# Substitutions in an antibody Fv against a DUF2577 protein

## The starting design and how it sat

The starting design was an antibody Fv modelled against a DUF2577 domain-containing protein from Eubacteriales. All structures were computed, and every verdict on binding was a prediction drawn from a modelled interface rather than a measurement.

Target sequence: MKQLIEVIKQVALAAVREDKPTEIVFGTVVTAQPLTVRLSQKRILGPDYLVVRASCEIQCPGEGCAPRCQCDVYQPGDKLILLRFQGGQRYLIFGKEGTL

Starting design: VH: EVQLQQSGPELVQPGASVKISCKTSGYNFLSSRIHWVKQSHGKSLEWIGGINPENGVTSYKQSFKDKATLTVDKSSSTAYMELNSLTSEDSAVYYCATMQLRYWGQGTLVTVSA VL: DILLTQSPAILSVSPGERVSFSCRASQSVYILLHWFQQRINGSPRLLIEYTEILQSGIPSRFSGSGSGTDFTLTINSVESEDIADYYCQQSQQQPWTFGSGTKLEIK

Predicted starting complex, target first:
Amino acid sequence: MKQLIEVIKQVALAAVREDKPTEIVFGTVVTAQPLTVRLSQKRILGPDYLVVRASCEIQCPGEGCAPRCQCDVYQPGDKLILLRFQGGQRYLIFGKEGTL
Amino acid sequence: EVQLQQSGPELVQPGASVKISCKTSGYNFLSSRIHWVKQSHGKSLEWIGGINPENGVTSYKQSFKDKATLTVDKSSSTAYMELNSLTSEDSAVYYCATMQLRYWGQGTLVTVSA
Amino acid sequence: DILLTQSPAILSVSPGERVSFSCRASQSVYILLHWFQQRINGSPRLLIEYTEILQSGIPSRFSGSGSGTDFTLTINSVESEDIADYYCQQSQQQPWTFGSGTKLEIK
Repeated sequence: MKQLIEVIKQVALAAVREDKPTEIVFGTVVTAQPLTVRLSQKRILGPDYLVVRASCEIQCPGEGCAPRCQCDVYQPGDKLILLRFQGGQRYLIFGKEGTL
Repeated sequence: EVQLQQSGPELVQPGASVKISCKTSGYNFLSSRIHWVKQSHGKSLEWIGGINPENGVTSYKQSFKDKATLTVDKSSSTAYMELNSLTSEDSAVYYCATMQLRYWGQGTLVTVSA
Repeated sequence: DILLTQSPAILSVSPGERVSFSCRASQSVYILLHWFQQRINGSPRLLIEYTEILQSGIPSRFSGSGSGTDFTLTINSVESEDIADYYCQQSQQQPWTFGSGTKLEIK
């Protein structure tokens, strides 16, 4: 009777997914100002759900190191790579999806 | 399971101040902004402002900048709104909300007696 | 500030009828328009987010459409539990603003 073992596995997997563990997800920018990102046909994230990185480059060509901060600029249609926080309340934007 | 429980009704004198609490549960308090909304008699809804509980940064509608003060207590997962120098125009129901405006408290009636 | 104009102020319909609520913005809010229901003595309840996204637990008879400045909330077969005030709200820019509301009455 393998059906009981499979039911137990499915219940356990459903319980884990309900906790919304950290996961890499993809989205598409819908609007830039304010920033909104579509995850699916039924899911759009507004700014309260999004965390952007303050991208700072340290340029040290010599002895006078200074941080330079660079802000990502997102446009409608941009494909994004995101990291979902545990619990699913926040999403970190890693950046734009590239091409190889 | 997200719940916002507000403090009870207030009957106050003109010129006084009142501090409304919004105790949250069922989610990570620090991960979502808390917004406050006024509903006057006559059914108007008016956004007052919001606060980021992680860093305390606030935003206010201009008309409320000198009227309302938003704060949080991280240890109790509670947001507060203080209204000062109350007049009869401040008599309203006040709501807190979170996850943009997805989850709402039950509202707090403030009555400023003439 | 972005003004949201809801019309009409009162809709009176029979059970089972299709009803539509209008919301017009004074400037484009793109898709960042949301719909709320408020029953008597209740808190506002989010029905539709981002113009058309039906929220969990909301009956499928509710739908939203529009873009830019003109938006519509539709109930395709009104039920008695739908008696409430309905508000649109924009999150395009702060301050966030609400429409003045439309009251739904059932004949």

With each chain numbered sequentially, heavy-chain R33, H35 and Q100 gathered around target D48, and R102 hydrogen-bonded to target Y49. Heavy-chain Y27, N28, S31, S32 and M99 met the target loop at Q89, while heavy-chain E54 formed a salt bridge with target R90.

Light-chain CDR-L1 lay against target V30, T31, P34 and T36, and CDR-L2 against target T36, K42, I44 and G46. Each step was compared with the reference, meaning the best design up to that point.

## Step 1: light-chain Y50R

Arginine replaced light-chain Y50 in CDR-L2, which rested on target T36 and I44 and hydrogen-bonded to the G46 backbone. The modelled interaction got far weaker. No reliable pose emerged, but a flexible, charged side chain was probably a poor match for this partly hydrophobic strand surface.

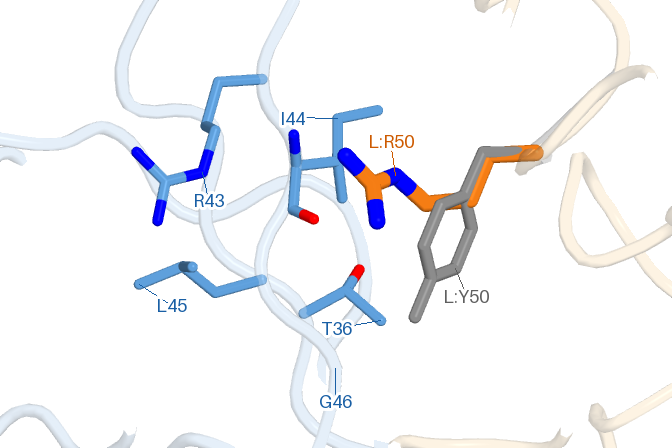
Light-chain Y50R laid onto the earlier pose, with the old side chain gray, the new one orange, and target T36, I44 and G46 blue. Dashes in these pictures mark polar contacts in a single prediction; only those that persist from model to model count as bonds in the text.

## Step 2: light-chain Y50T

The same tyrosine over target T36 and I44 was changed to threonine. This was predicted to be strongly deleterious, and the binding geometry became uncertain. Threonine retained a hydroxyl but was presumably too short to cover the surface beneath the ring.

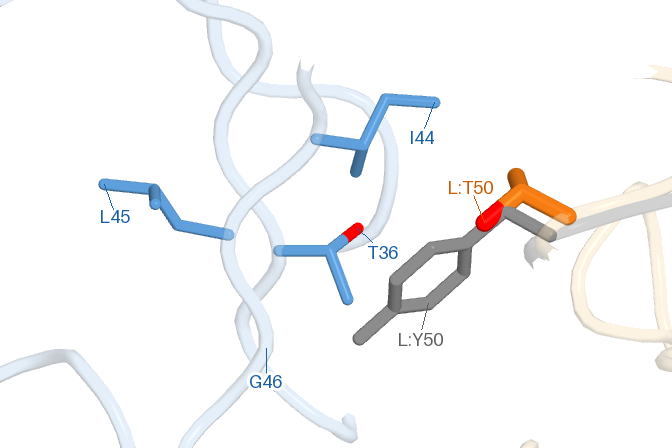
Light-chain Y50T with target T36, I44, L45 and G46.

## Step 3: heavy-chain Q100E

In CDR-H3, heavy-chain Q100 lay against target D48 and hydrogen-bonded to it through its own backbone. Substituting glutamate was predicted to boost binding, and the variant became the reference.

E100 kept those contacts, added a hydrogen bond to the backbone of D48, and packed against target G46 and Y49. Elsewhere, heavy-chain S31 lost its packing on target Q89. The closer fit apparently outweighed the repulsion between the neighbouring carboxylates of E100 and D48.

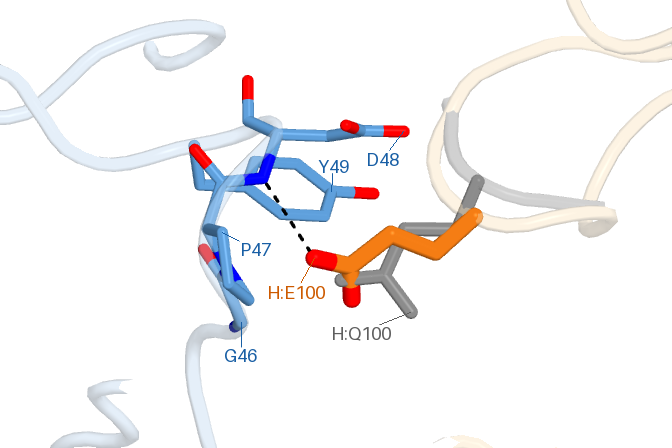
Heavy-chain Q100E with target G46, P47, D48 and Y49.

## Step 4: light-chain Y50L

Leucine took the place of light-chain Y50, which in the new reference still covered target T36 and I44 but lacked the bond to G46. Predicted binding fell sharply, and the complex could not be placed with confidence. Taken with arginine and threonine, this suggested that the site needed a broad aromatic ring and that hydrophobicity alone was insufficient.

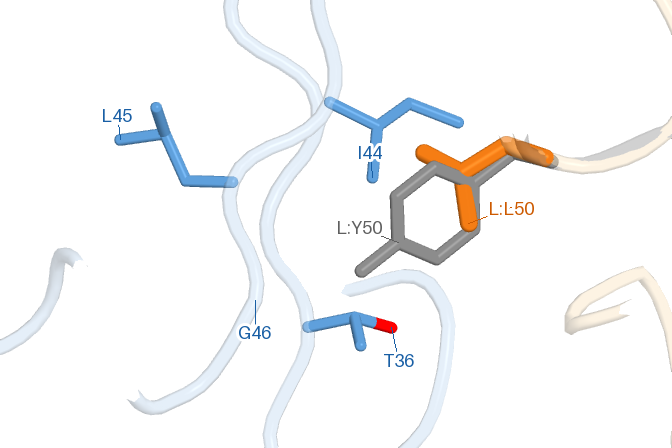
Light-chain Y50L laid onto the earlier pose, beside target T36, I44 and G46.

## Step 5: heavy-chain S32R

Heavy-chain S32 in CDR-H1, by now only grazing target D48, became arginine. The substitution was predicted to diminish binding greatly. No dependable pose was available to explain why, although a long side chain may have crowded this spot more than any attraction to D48 could repay.

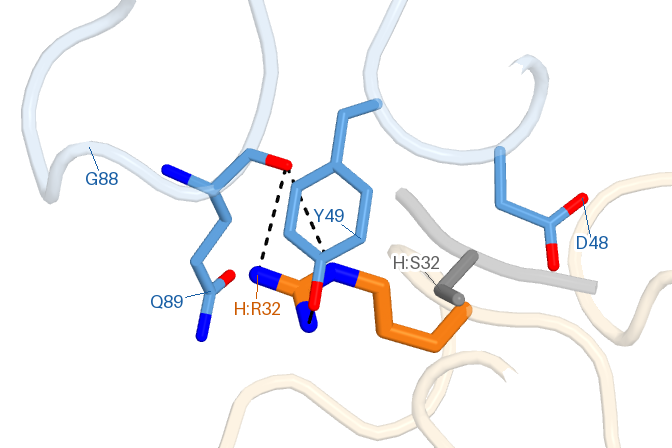
Heavy-chain S32R with target D48, Y49, G88 and Q89.

## Step 6: heavy-chain Y27H

Histidine replaced heavy-chain Y27, a CDR-H1 residue that leaned on target Q89. The change was predicted to be neutral, so the reference stayed. H27 made only glancing contact with Q89, and heavy-chain E100 lost its packing against target Y49. The tyrosine's contact therefore seemed to be worth little.

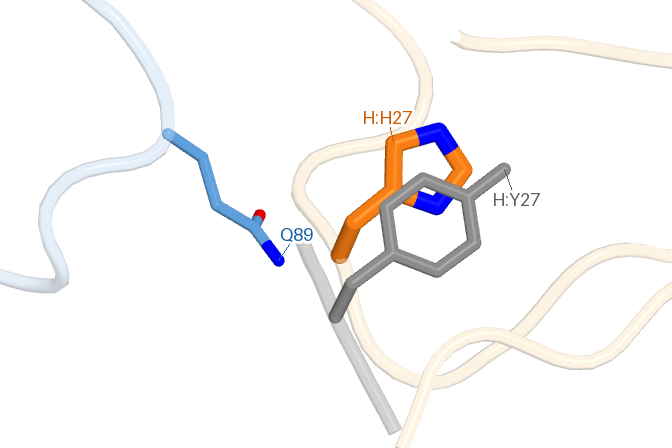
Heavy-chain Y27H beside target Q89.

## Step 7: light-chain L32A

Light-chain L32 in CDR-L1, nestled against target T31 and P34, was trimmed to alanine. A much weaker modelled interaction resulted, with no trustworthy pose. A methyl group probably could not replace the nonpolar contact that leucine made with the threonine and the proline ring.

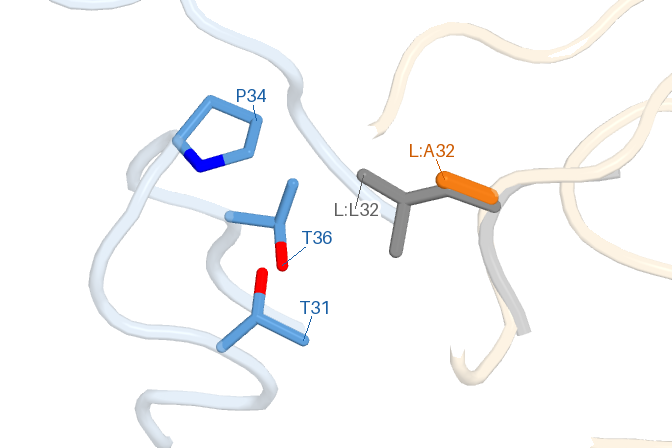
Light-chain L32A with target T31, P34 and T36.

## Step 8: light-chain I53Y

Tyrosine was substituted for light-chain I53 in CDR-L2, which touched target K42 and I44. This was predicted to be deleterious. Yet Y53 kept both partners, reached target Q41 and hydrogen-bonded to target R38. The contacts did not explain the loss, a reminder that touching more of a target need not improve a design.

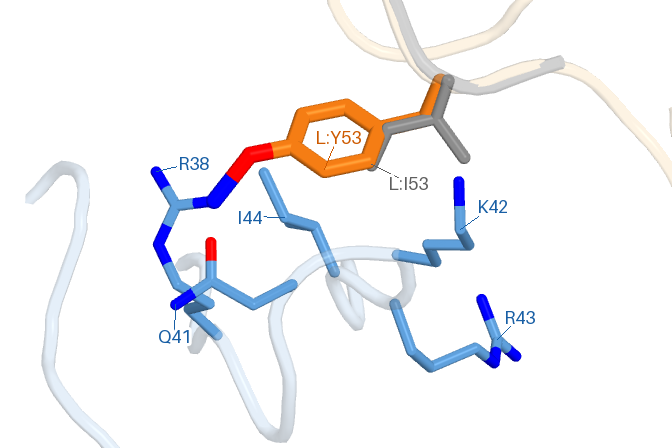
Light-chain I53Y with target R38, Q41, K42 and I44.

## Step 9: light-chain T51I

Light-chain T51, in CDR-L2 but without a lasting target contact, became isoleucine. The modelled interaction was essentially unchanged, and threonine was retained. I51 also stayed clear of the target, which likely explained the indifference.

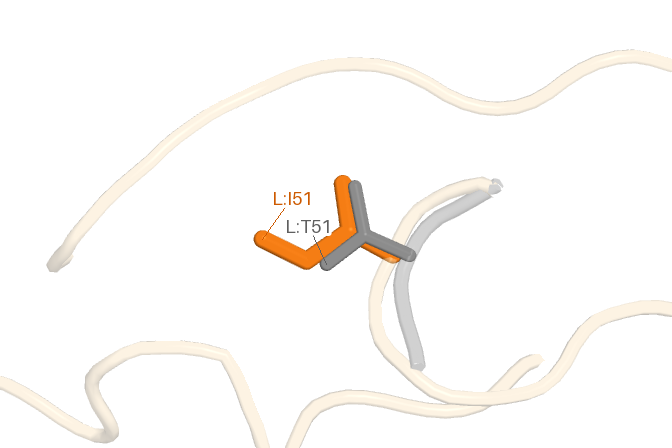
Light-chain T51I, with no target residue near enough to draw.

## Step 10: light-chain Y30W

In CDR-L1, light-chain Y30 just brushed target T31. Enlarging it to tryptophan was predicted to diminish binding. W30 did settle against T31, so the contacts offered no clear cause; the larger ring may have been awkward to accommodate.

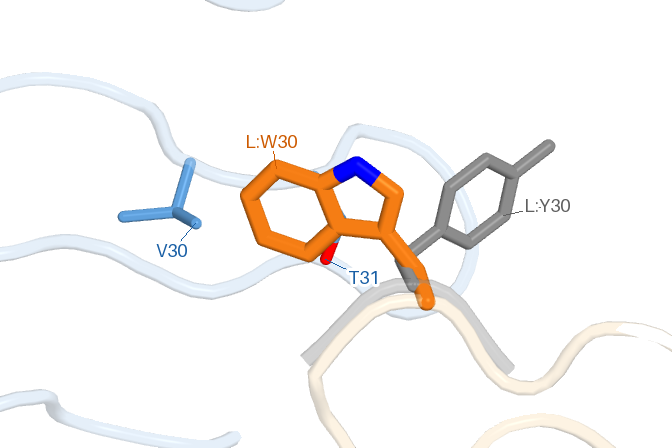
Light-chain Y30W with target V30 and T31.

## Step 11: light-chain L32V

Valine replaced light-chain L32 at its contact with target T31 and P34. The substitution was predicted to be severely deleterious and left the pose unresolved. Since valine and alanine are both nonpolar but shorter than leucine, reach appeared to be what mattered.

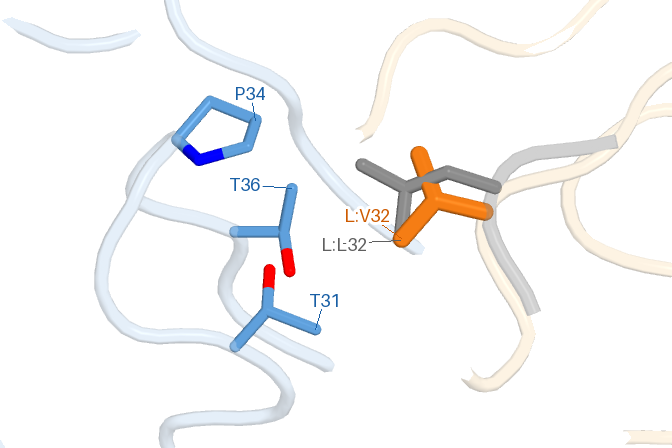
Light-chain L32V with target T31, P34 and T36.

## Step 12: heavy-chain Y27L

Heavy-chain Y27, still resting on target Q89, was changed to leucine. The modelled interaction got stronger, making heavy-chain Y27L+Q100E the reference.

L27 maintained the packing, while the backbone of heavy-chain S31 and the neighbouring S32 gained hydrogen bonds to Q89. Leucine may have let CDR-H1 settle around the glutamine in a way that neither tyrosine nor histidine allowed.

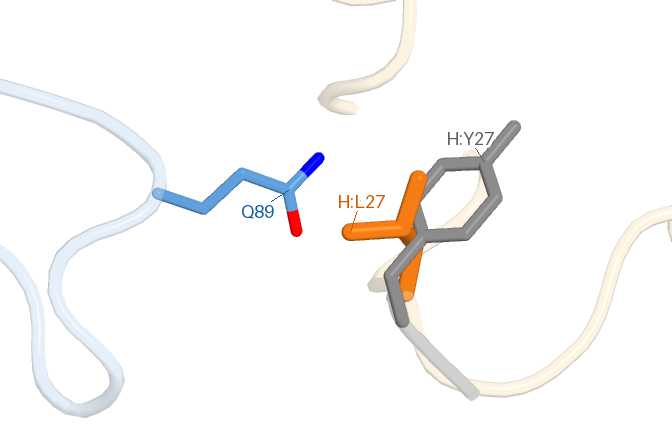
Heavy-chain Y27L beside target Q89.

## Step 13: light-chain Y30E

Glutamate replaced light-chain Y30, which in this reference packed against target V30 and T31. Predicted binding hardly moved, and the substitution was not kept. E30 touched only T31, and heavy-chain E100 came away from target Y49. An aromatic ring seemed dispensable here.

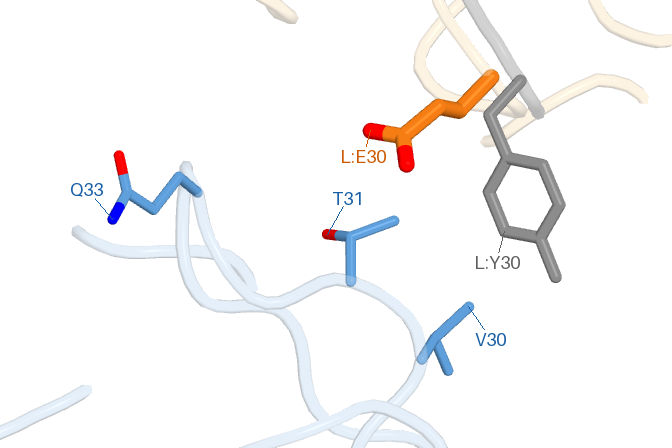
Light-chain Y30E with target V30, T31 and Q33.

## Step 14: heavy-chain H35K

Heavy-chain H35 in CDR-H1, hydrogen-bonded to target D48, became lysine. This was predicted to be beneficial, and heavy-chain Y27L+H35K+Q100E took over as the reference.

K35 formed a salt bridge with D48. Packing was lost between heavy-chain E100 and target Y49, and between light-chain Y30 and target T31. Unlike histidine, lysine is reliably positive at neutral pH, so it probably suited the aspartate better and may also have offset the nearby charge of E100.

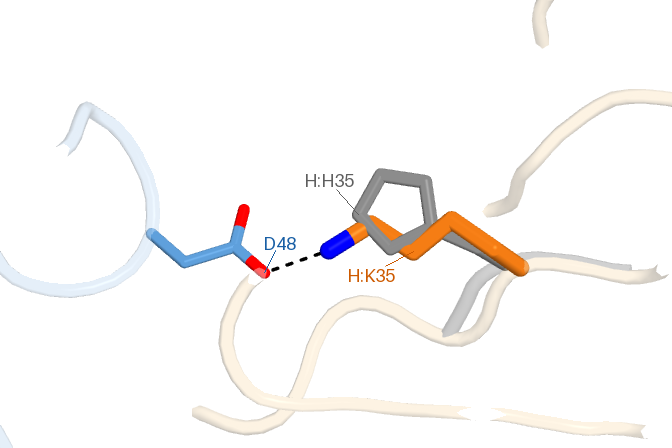
Heavy-chain H35K beside target D48.

## Step 15: light-chain I53N

Light-chain I53, now lying across target K42, R43 and I44, was exchanged for asparagine. The modelled interaction got weaker. N53 held on to K42 alone. Considered alongside tyrosine, this pointed to a preference for a compact hydrophobic side chain against I44 and the aliphatic parts of the basic residues.

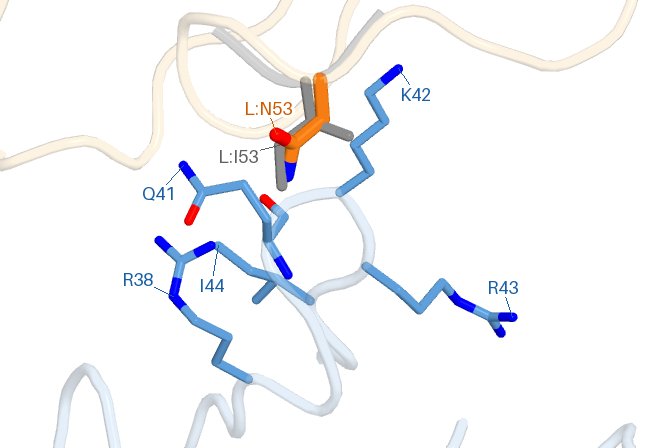
Light-chain I53N with target K42, R43 and I44.

## Step 16: light-chain Y30E

Glutamate was tried again at light-chain Y30, which no longer had a persistent target contact. The prediction was neutral, leaving the reference in place. E30 picked up contact with target T31, apparently too peripheral to matter.

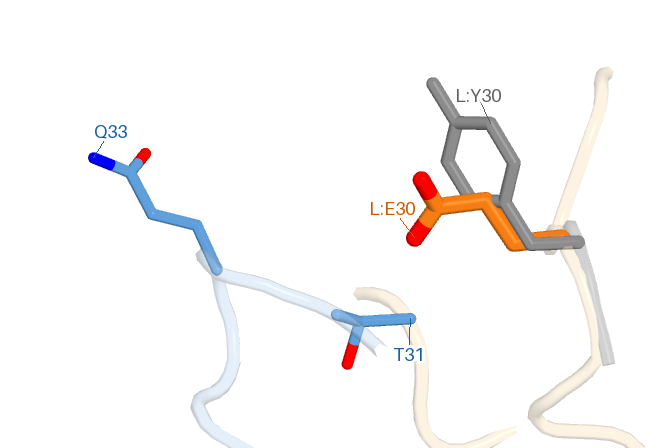
Light-chain Y30E with target T31 and Q33.

## Step 17: heavy-chain S31Y

Tyrosine replaced heavy-chain S31 in CDR-H1, which hydrogen-bonded to target Q89 through its backbone and both bonded to and packed against target R90. Binding was predicted to stay about level, so serine remained.

Y31 traded the hydrogen bonds for packing on target F85, Q89 and R90. Heavy-chain E100 regained target Y49, while heavy-chain M99 lost target D48. Target R43 gained a salt bridge with light-chain E49 but also came near the like charge of heavy-chain R102. These gains and losses plausibly cancelled.

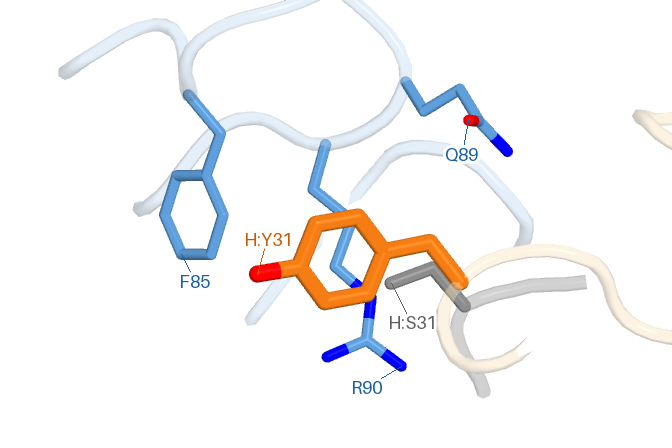
Heavy-chain S31Y with target F85, Q89 and R90.

## The final design: heavy-chain Y27L+H35K+Q100E

The best design carried heavy-chain Y27L+H35K+Q100E and an unchanged light chain. Its interface was modelled with confidence, and its predicted binding was far stronger than at the start.

Final design: VH: EVQLQQSGPELVQPGASVKISCKTSGLNFLSSRIKWVKQSHGKSLEWIGGINPENGVTSYKQSFKDKATLTVDKSSSTAYMELNSLTSEDSAVYYCATMELRYWGQGTLVTVSA VL: DILLTQSPAILSVSPGERVSFSCRASQSVYILLHWFQQRINGSPRLLIEYTEILQSGIPSRFSGSGSGTDFTLTINSVESEDIADYYCQQSQQQPWTFGSGTKLEIK

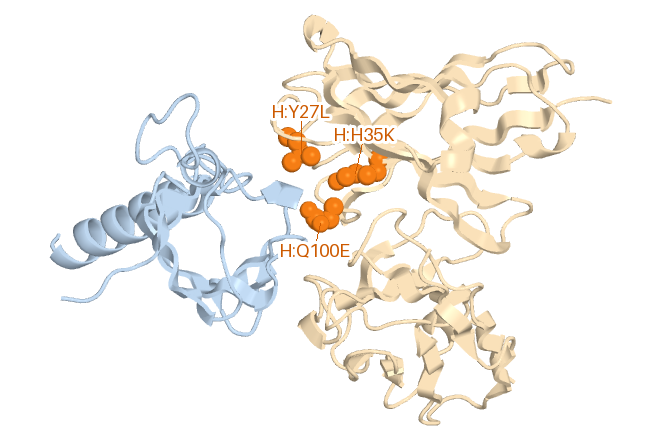
The final complex, with the target pale blue, the binder pale orange and the side chains of heavy-chain Y27L+H35K+Q100E as orange spheres.

## What this target wanted from a binder

Around target D48, the predictions favored a positive lysine at heavy-chain 35, alongside R33, and a close-fitting glutamate at heavy-chain 100. At target Q89, they favored leucine at heavy-chain 27, hydrogen bonds from CDR-H1, and the small serine over arginine at heavy-chain 32.

On the light chain, they favored aromatic Y50 over target T36 and I44, the full length of L32 against target T31 and P34, and compact, hydrophobic I53 along target K42 to I44. Light-chain Y30E and T51I and heavy-chain S31Y were tolerated without predicted gain. The changes to avoid, by these predictions, were arginine at heavy-chain 32 and, on the light chain, removing the ring at 50, shortening 32, making 53 bulky or polar, and placing tryptophan at 30.